The target was a bacterial plasmid stabilization system protein.

Target sequence: MKWEIIYHKDVDDDLKSVGPSAAKRIIHTINKKLTCEPEKFGVPLSHNLKDFQKLRIGDFRLVYQVFQKKVIVFVLAVGPRRDKEIYRSASDRL

Starting minibinder: SKEELDELVKELRAEQAKAYNGEGYDLDKLEELYRRSMKAAKKYDPDFADQLKDQILDIAEDVPGIKDEMYALLEELEAQ

Folding the sequences together gives this model.
């Protein structure tokens, strides 16, 4: 079974901000790990992001949600792993 | 088996969620679930075994008070 990946409109700017090499690796990892078993690889988030998961990709972090019935992975935000503003940005995009 | 790994992952996720939420979690249980999940993942899902190392690093940095235990666990698992 293969999940379709859908990106929030602001993720394009997120990927630009991390640079083209990092963006390419992030997209590759999403397509490799999140299209087959998306709930397995991430860890759960809490509070206002309780329906979302996070995945570490090197020095970066991905925030995403899995829709089991629709077989969709919705990517909400991407950013540097140490930048806690990613959770504020993700919350603002809800 | 792969089914055994899937059940371990479910238990691991439940304990991780408690830890990330600041709830009453059991550190000994969490460590044992990581050990059992890593053993099974190395055998049945090596890509997930690599991801488990990243998850141990992530929880060590994000959950207060367990950094030393999680780094020691990671060293233990890397040696096997």
């Amino acid at each position: 079974m293969k999940w379709e990946i859908i990106y929030h409109k602001d993720v394009d700017d997120d990927l630009k901000s991390v640079g083209p090499s990092a963006a390419k690796r992030i997209i590759h990892t999403i397509n490799k790990k999140l299209t087959c078993e998306p709930e397995k690889f991430g860890v759960p988030l809490s509070h206002n992001l309780k329906d979302f998961q996070k995945l570490r990709i090197g020095d970066f972090r991905l925030v995403y949600q899995v829709f089991q019935k629709k077989v969709i992975v919705f990517v909400l935000a991407v950013g540097p792993r140490r930048d806690k503003e990613i959770y504020r940005s993700a919350s603002d995009r809800l | 088996s792969k089914e055994e790994l899937d059940e371990l992952v479910k238990e691991l996720r439940a304990e991780q969620a408690k830890a990330y939420n600041g709830e009453g979690y059991d550190l000994d249980k969490l460590e044992e679930l990581y050990r059992r999940s890593m053993k099974a993942a190395k055998k049945y899902d090596p890509d997930f075994a690599d991801q488990l190392k990243d998850q141990i690093l992530d929880i060590a940095e994000d959950v207060p008070g367990i950094k030393d235990e999680m780094y020691a666990l990671l060293e233990e698992l890397e040696a096997q």

Every structure and binding outcome here was computed, not measured in an experiment.

## Mutant 1: Y20R

Y20R replaced Tyr20 in binder helix 1. Its contacts were unknown, because the starting design could not be placed reliably on the target. The predicted binding outcome was a loss. The mutant's placement was also uncertain, leaving no contacts to explain why.

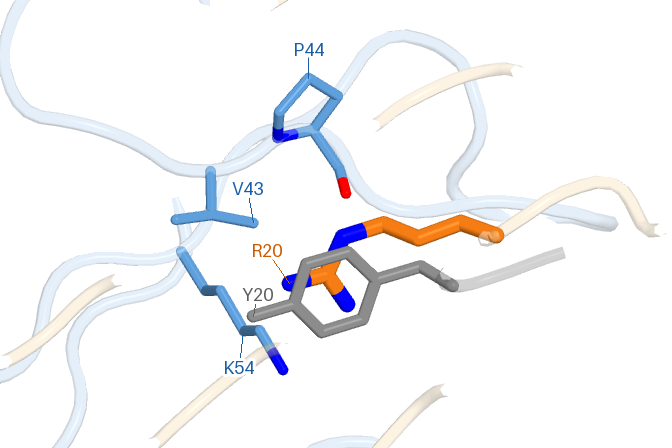
Y20R, with the old side chain gray, the new one orange, and target Val43, Pro44 and Lys54 blue. Each close-up shows one of several predicted models, with close polar atoms joined by dashes; the discussion ignores those that don't recur across predictions.

## Mutant 2: Q51D

Q51D swapped helix 3's Gln51, whose contacts were likewise unknown, for a shorter, acidic residue. The computed binding outlook was positive, and this became the running best. Asp51 rested against target Phe41 and hydrogen-bonded to the backbone of target Gly42, which probably helped anchor the helix.

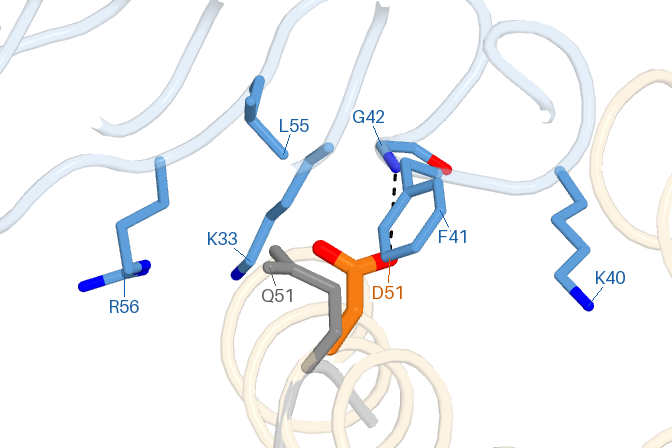
Q51D with target Lys33, Phe41 and Gly42.

## Mutant 3: N21M and D45R

N21M changed helix 1's Asn21, which grazed target Leu45, Ser46 and His47. D45R reversed the charge of the binder's loop residue Asp45, which sat near target Glu37 and formed a salt bridge with target Lys40. Predicted affinity declined from the running best. No dependable pose remained. Arginine may have repelled Lys40, though neither mutation was tested alone.

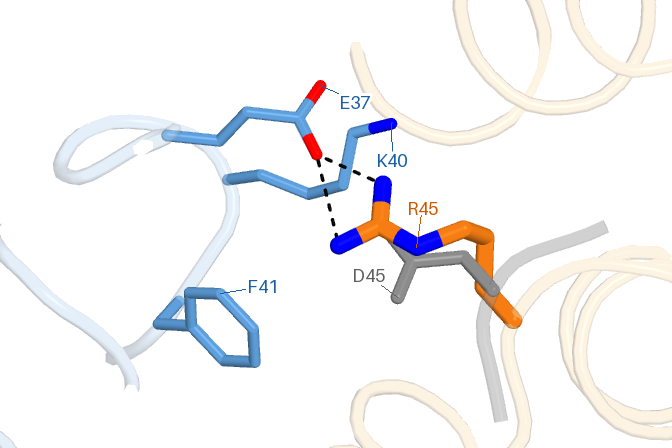
D45R with target Glu37, Lys40 and Phe41.

## Mutant 4: D58Q

D58Q neutralized helix 3's Asp58, which touched target Lys54 and paired with target Arg56. Against the running best, modelled binding suffered a loss. The binder's position became uncertain, suggesting that this basic patch needed a negative partner.

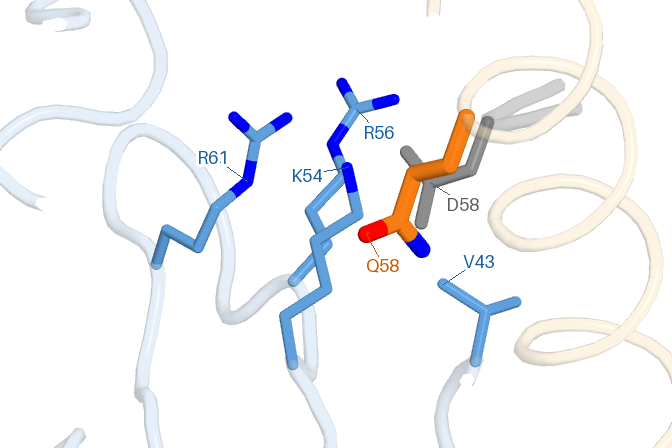
D58Q with target Lys54, Arg56 and Arg61.

## Mutant 5: Q16M, F48R and E61F

These mutations replaced binder Gln16, which lay against target Pro44; Phe48, against target Lys40 and Phe41; and Glu61, salt-bridged to target Arg56 and Arg81. The predicted outlook was strongly negative. No convincing complex emerged, plausibly because aromatic packing and charge pairing were removed together.

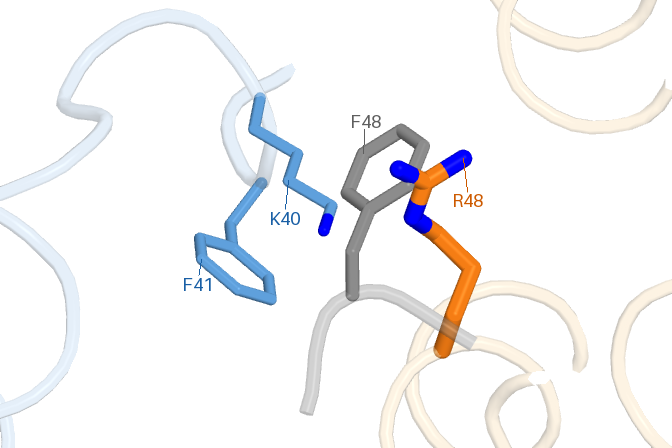
F48R with target Lys40 and Phe41.

## Mutant 6: E31L and D51M

E31L altered helix 2's Glu31, which had no consistent target partner, while D51M replaced the aspartate contacting target Phe41 and Gly42. Computed affinity fell below the running best. The pose became unreliable, perhaps because methionine could not reproduce aspartate's hydrogen bond, although E31L may have contributed.

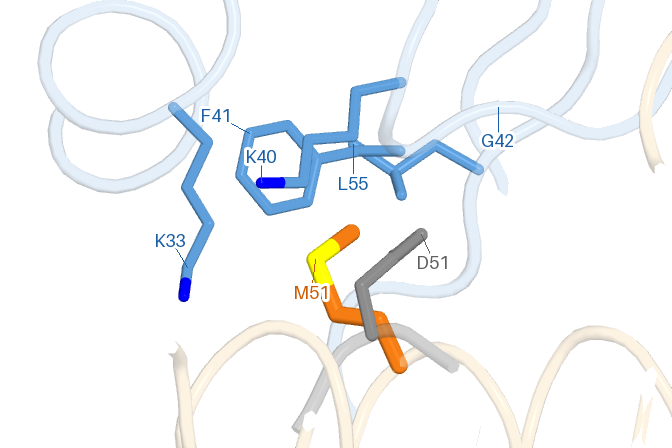
D51M with target Lys33, Phe41 and Gly42.

## Mutant 7: D51I

D51I changed only Asp51, the binder's link to target Phe41 and Gly42. The predicted result was a loss in binding. The binder had no clear placement. Isoleucine offers packing but no side-chain hydrogen bond, so hydrophobic contact alone seemed insufficient here.

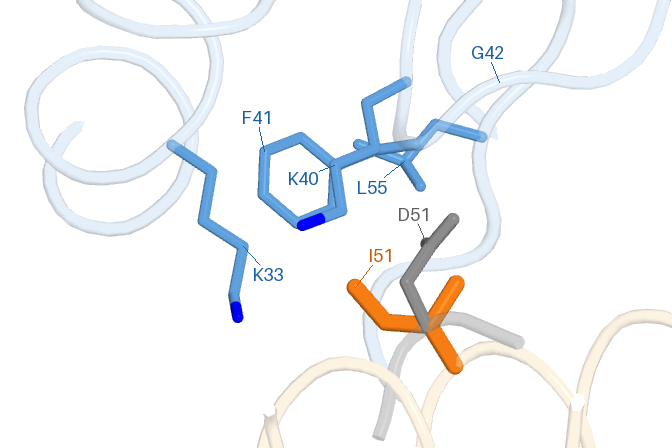
D51I with target Phe41, Gly42 and Leu55.

## Mutant 8: Y20H

Y20H put a smaller ring in place of binder Tyr20, which leaned on target Val43 and Pro44. The modelled binding outlook was negative. No trustworthy pose was found. Histidine and, earlier, arginine both fell short, suggesting that this nonpolar patch preferred tyrosine's broad aromatic face.

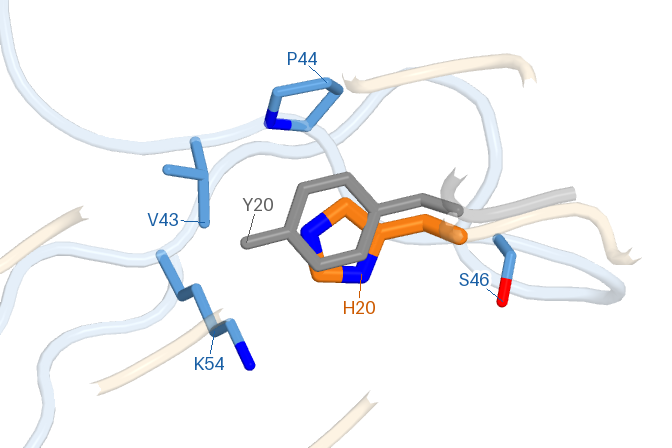
Y20H with target Val43 and Pro44.

## Mutant 9: F48Y

F48Y added a hydroxyl to helix 3's Phe48, which sat against target Lys40 and Phe41. Predicted affinity improved, making this the running best. Tyr48 kept the Lys40 contact, binder Lys2 gained a salt bridge to target Glu37, and binder Arg13 left target Pro44. The hydroxyl had no evident partner, so the benefit may have been indirect.

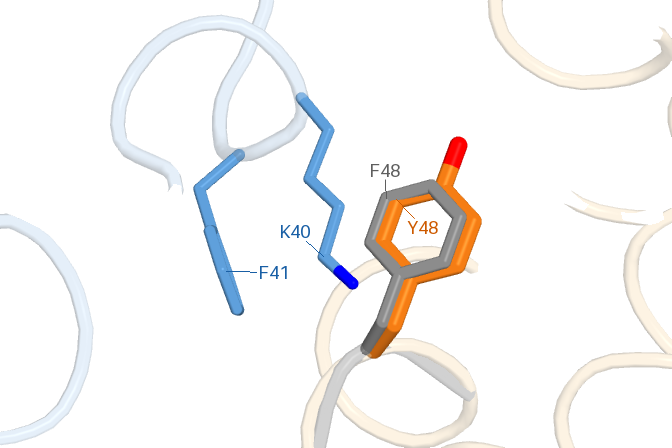
F48Y with target Lys40 and Phe41.

## Mutant 10: D51M and Q55F

D51M again replaced the aspartate facing target Phe41 and Gly42. Q55F replaced binder Gln55, which hydrogen-bonded to the target backbone at Lys40 and Gly42 and touched Gly42 and Val43. The computed binding outcome was a large loss. The complex was left undefined, probably because neither new side chain could maintain those backbone bonds.

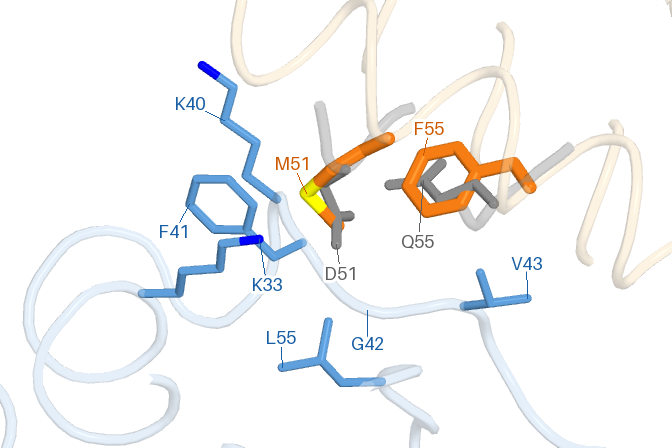
Q55F and D51M with target Lys40, Phe41, Gly42 and Val43.

## Mutant 11: Y34F and D51S

Y34F changed helix 2's Tyr34, which made no lasting target contact, and D51S shortened the aspartate beside target Phe41 and Gly42. The predicted binding outlook was unfavorable. Placement was again doubtful. Serine can hydrogen-bond but may have lacked aspartate's reach or charge; Y34F could also have mattered.

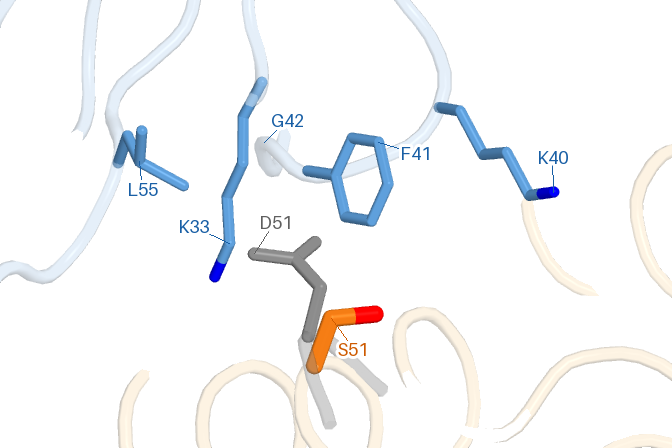
D51S with target Lys33, Phe41 and Gly42.

## Mutant 12: L57K

L57K introduced a positive charge at helix 3's Leu57, which only brushed target Arg56. Modelled affinity was about level with the running best, and the mutation was not kept. Lys57 made similarly faint contact, probably too little for its charge to matter.

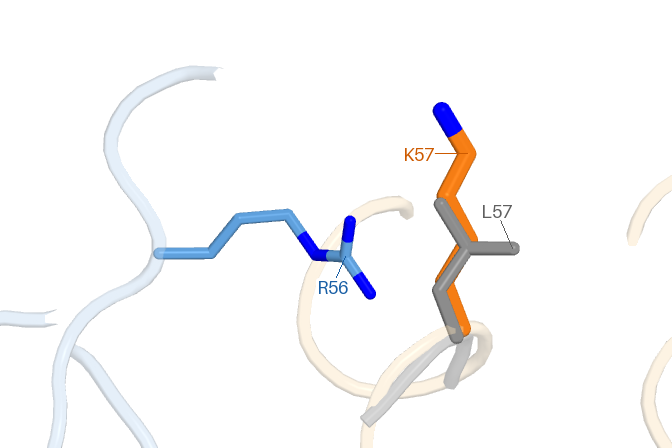
L57K with target Arg56.

## Mutant 13: D6S and Q16L

In helix 1, D6S removed an acid near the similarly charged target Glu37, and Q16L replaced a glutamine touching target Pro44. Predicted binding lost ground to the running best.

Ser6 had no stable partner, Leu16 still met Pro44, and binder Arg13 gained a hydrogen bond to target Gln53. However, binder Lys2, Val9 and Asp51 lost their respective links to target Glu37, Lys40 and Gly42, which may have outweighed any relief from repulsion.

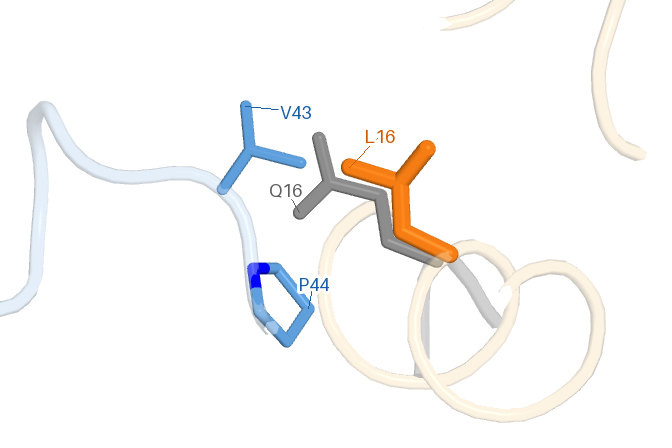
Q16L with target Val43 and Pro44.

## Mutant 14: A17Q and Y71K

A17Q lengthened helix 1's Ala17, which scarcely reached target Pro44. Y71K changed helix 4's Tyr71, which had no regular target contact. The computed outlook was positive, and both joined the running best. Gln17 now packed against Pro44, while Lys71 stayed off the interface. The added reach may have helped, but its effect was not isolated.

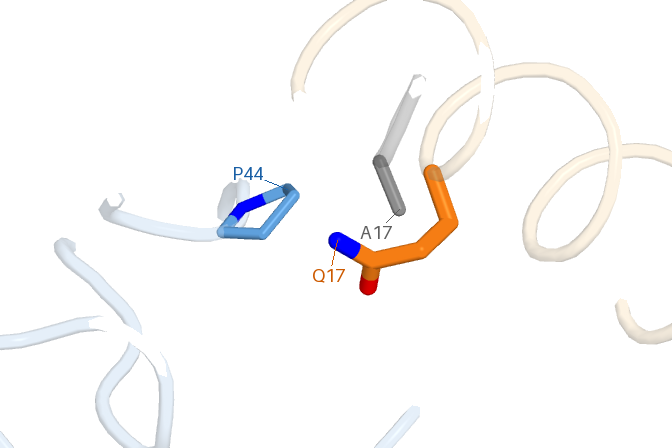
A17Q with target Pro44.

## Mutant 15: E31K and L57K

E31K reversed the charge of binder Glu31, still without a target partner, and L57K replaced Leu57, by now resting against target Arg56. Predicted affinity rose, and both were carried forward.

Lys31 found no partner, Lys57 kept the Arg56 contact, and binder Asp58 gained packing against Arg56. L57K's earlier neutrality hints at a role for E31K, but the surrounding design had changed, so the cause remained unclear.

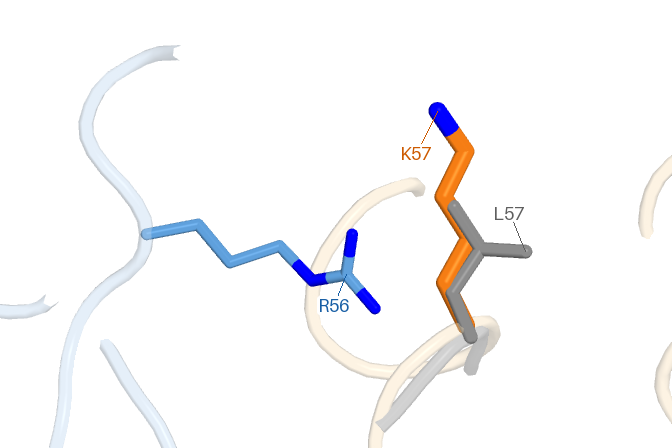
L57K with target Arg56.

## Mutant 16: A40L, D47M and K67R

A40L in helix 2 and K67R in helix 4 changed residues without persistent target contacts. D47M replaced helix 3's Asp47, which touched and salt-bridged target Lys32. The modelled binding outcome was a gain, giving a new running best.

Met47 lay across target Lys32, Lys33 and Phe41, while Leu40 and Arg67 remained unengaged. Binder Asp51 gained a salt bridge to target Lys33, and binder Asp58 lost its packing against target Arg56. Methionine's broader contact may have repaid the lost charge pair, though the mutations were only tested together.

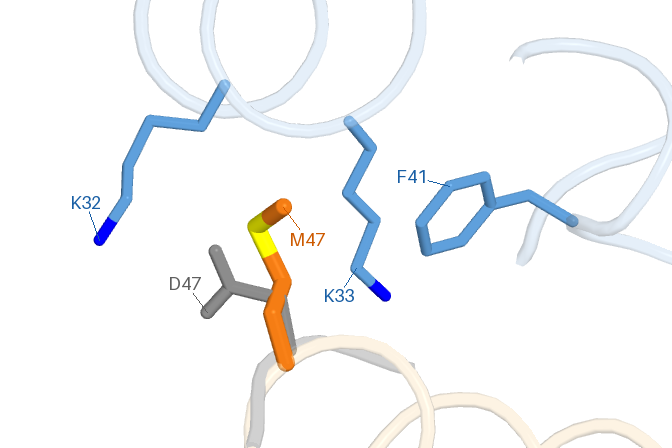
D47M with target Lys32, Lys33 and Phe41.

## Mutant 17: R13M and D54E

R13M replaced helix 1's Arg13, which hydrogen-bonded to the target backbone at Glu39 and touched Lys40. D54E extended helix 3's Asp54, which lay against target Arg56. The predicted binding outlook was neutral, so neither was kept.

Met13 packed against target Glu39 and Lys40, and Glu54 added a salt bridge to Arg56. Binder Asp50 paired with target Lys33, while binder Asp51 and Asp58 gained packing. Losing the backbone hydrogen bond may have offset these additions.

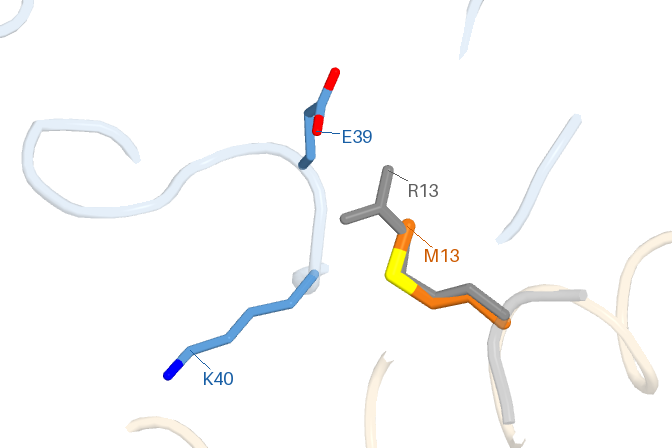
R13M with target Glu39 and Lys40.

## What the target wants

The overall best was mutant 16, predicted to bind far better than the start, with a confidently modelled interface. It carried A17Q, E31K, A40L, D47M, F48Y, Q51D, L57K, K67R and Y71K.

Final sequence: SKEELDELVKELRAEQQKAYNGEGYDLDKLKELYRRSMKLAKKYDPMYADDLKDQIKDIAEDVPGIRDEMKALLEELEAQ

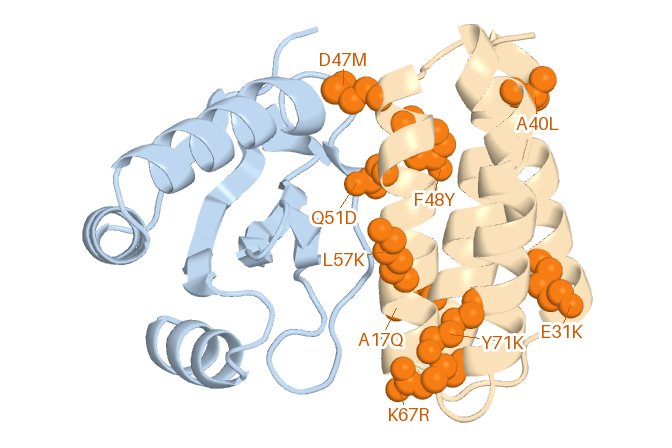
The final complex, with the target pale blue, the binder pale orange, and side chains that differ from the start as orange spheres.

The predictions favor a binder whose helix 3 hydrogen-bonds to the target backbone at Lys40 and Gly42, through aspartate at position 51 and glutamine at 55. Asp51 has the clearest support, since every design with another residue there lacked a reliable pose.

Around that polar center, they favor side chains large enough to pack: binder Tyr48 against target Lys40 and Phe41, and binder Tyr20 against target Val43 and Pro44. Binder Met47 and Gln17 extend this surface, though both arrived with other mutations. Acids suit the basic flanks, with binder Asp58 facing target Arg56 and Arg61, Asp45 facing target Lys40, and Asp62 facing target Lys54.

The predictions argue against making the polar center hydrophobic, neutralizing position 58, or trading Tyr20 for histidine or arginine. Combined mutations also caution, less directly, against placing arginine at binder positions 45 or 48, next to target Lys40.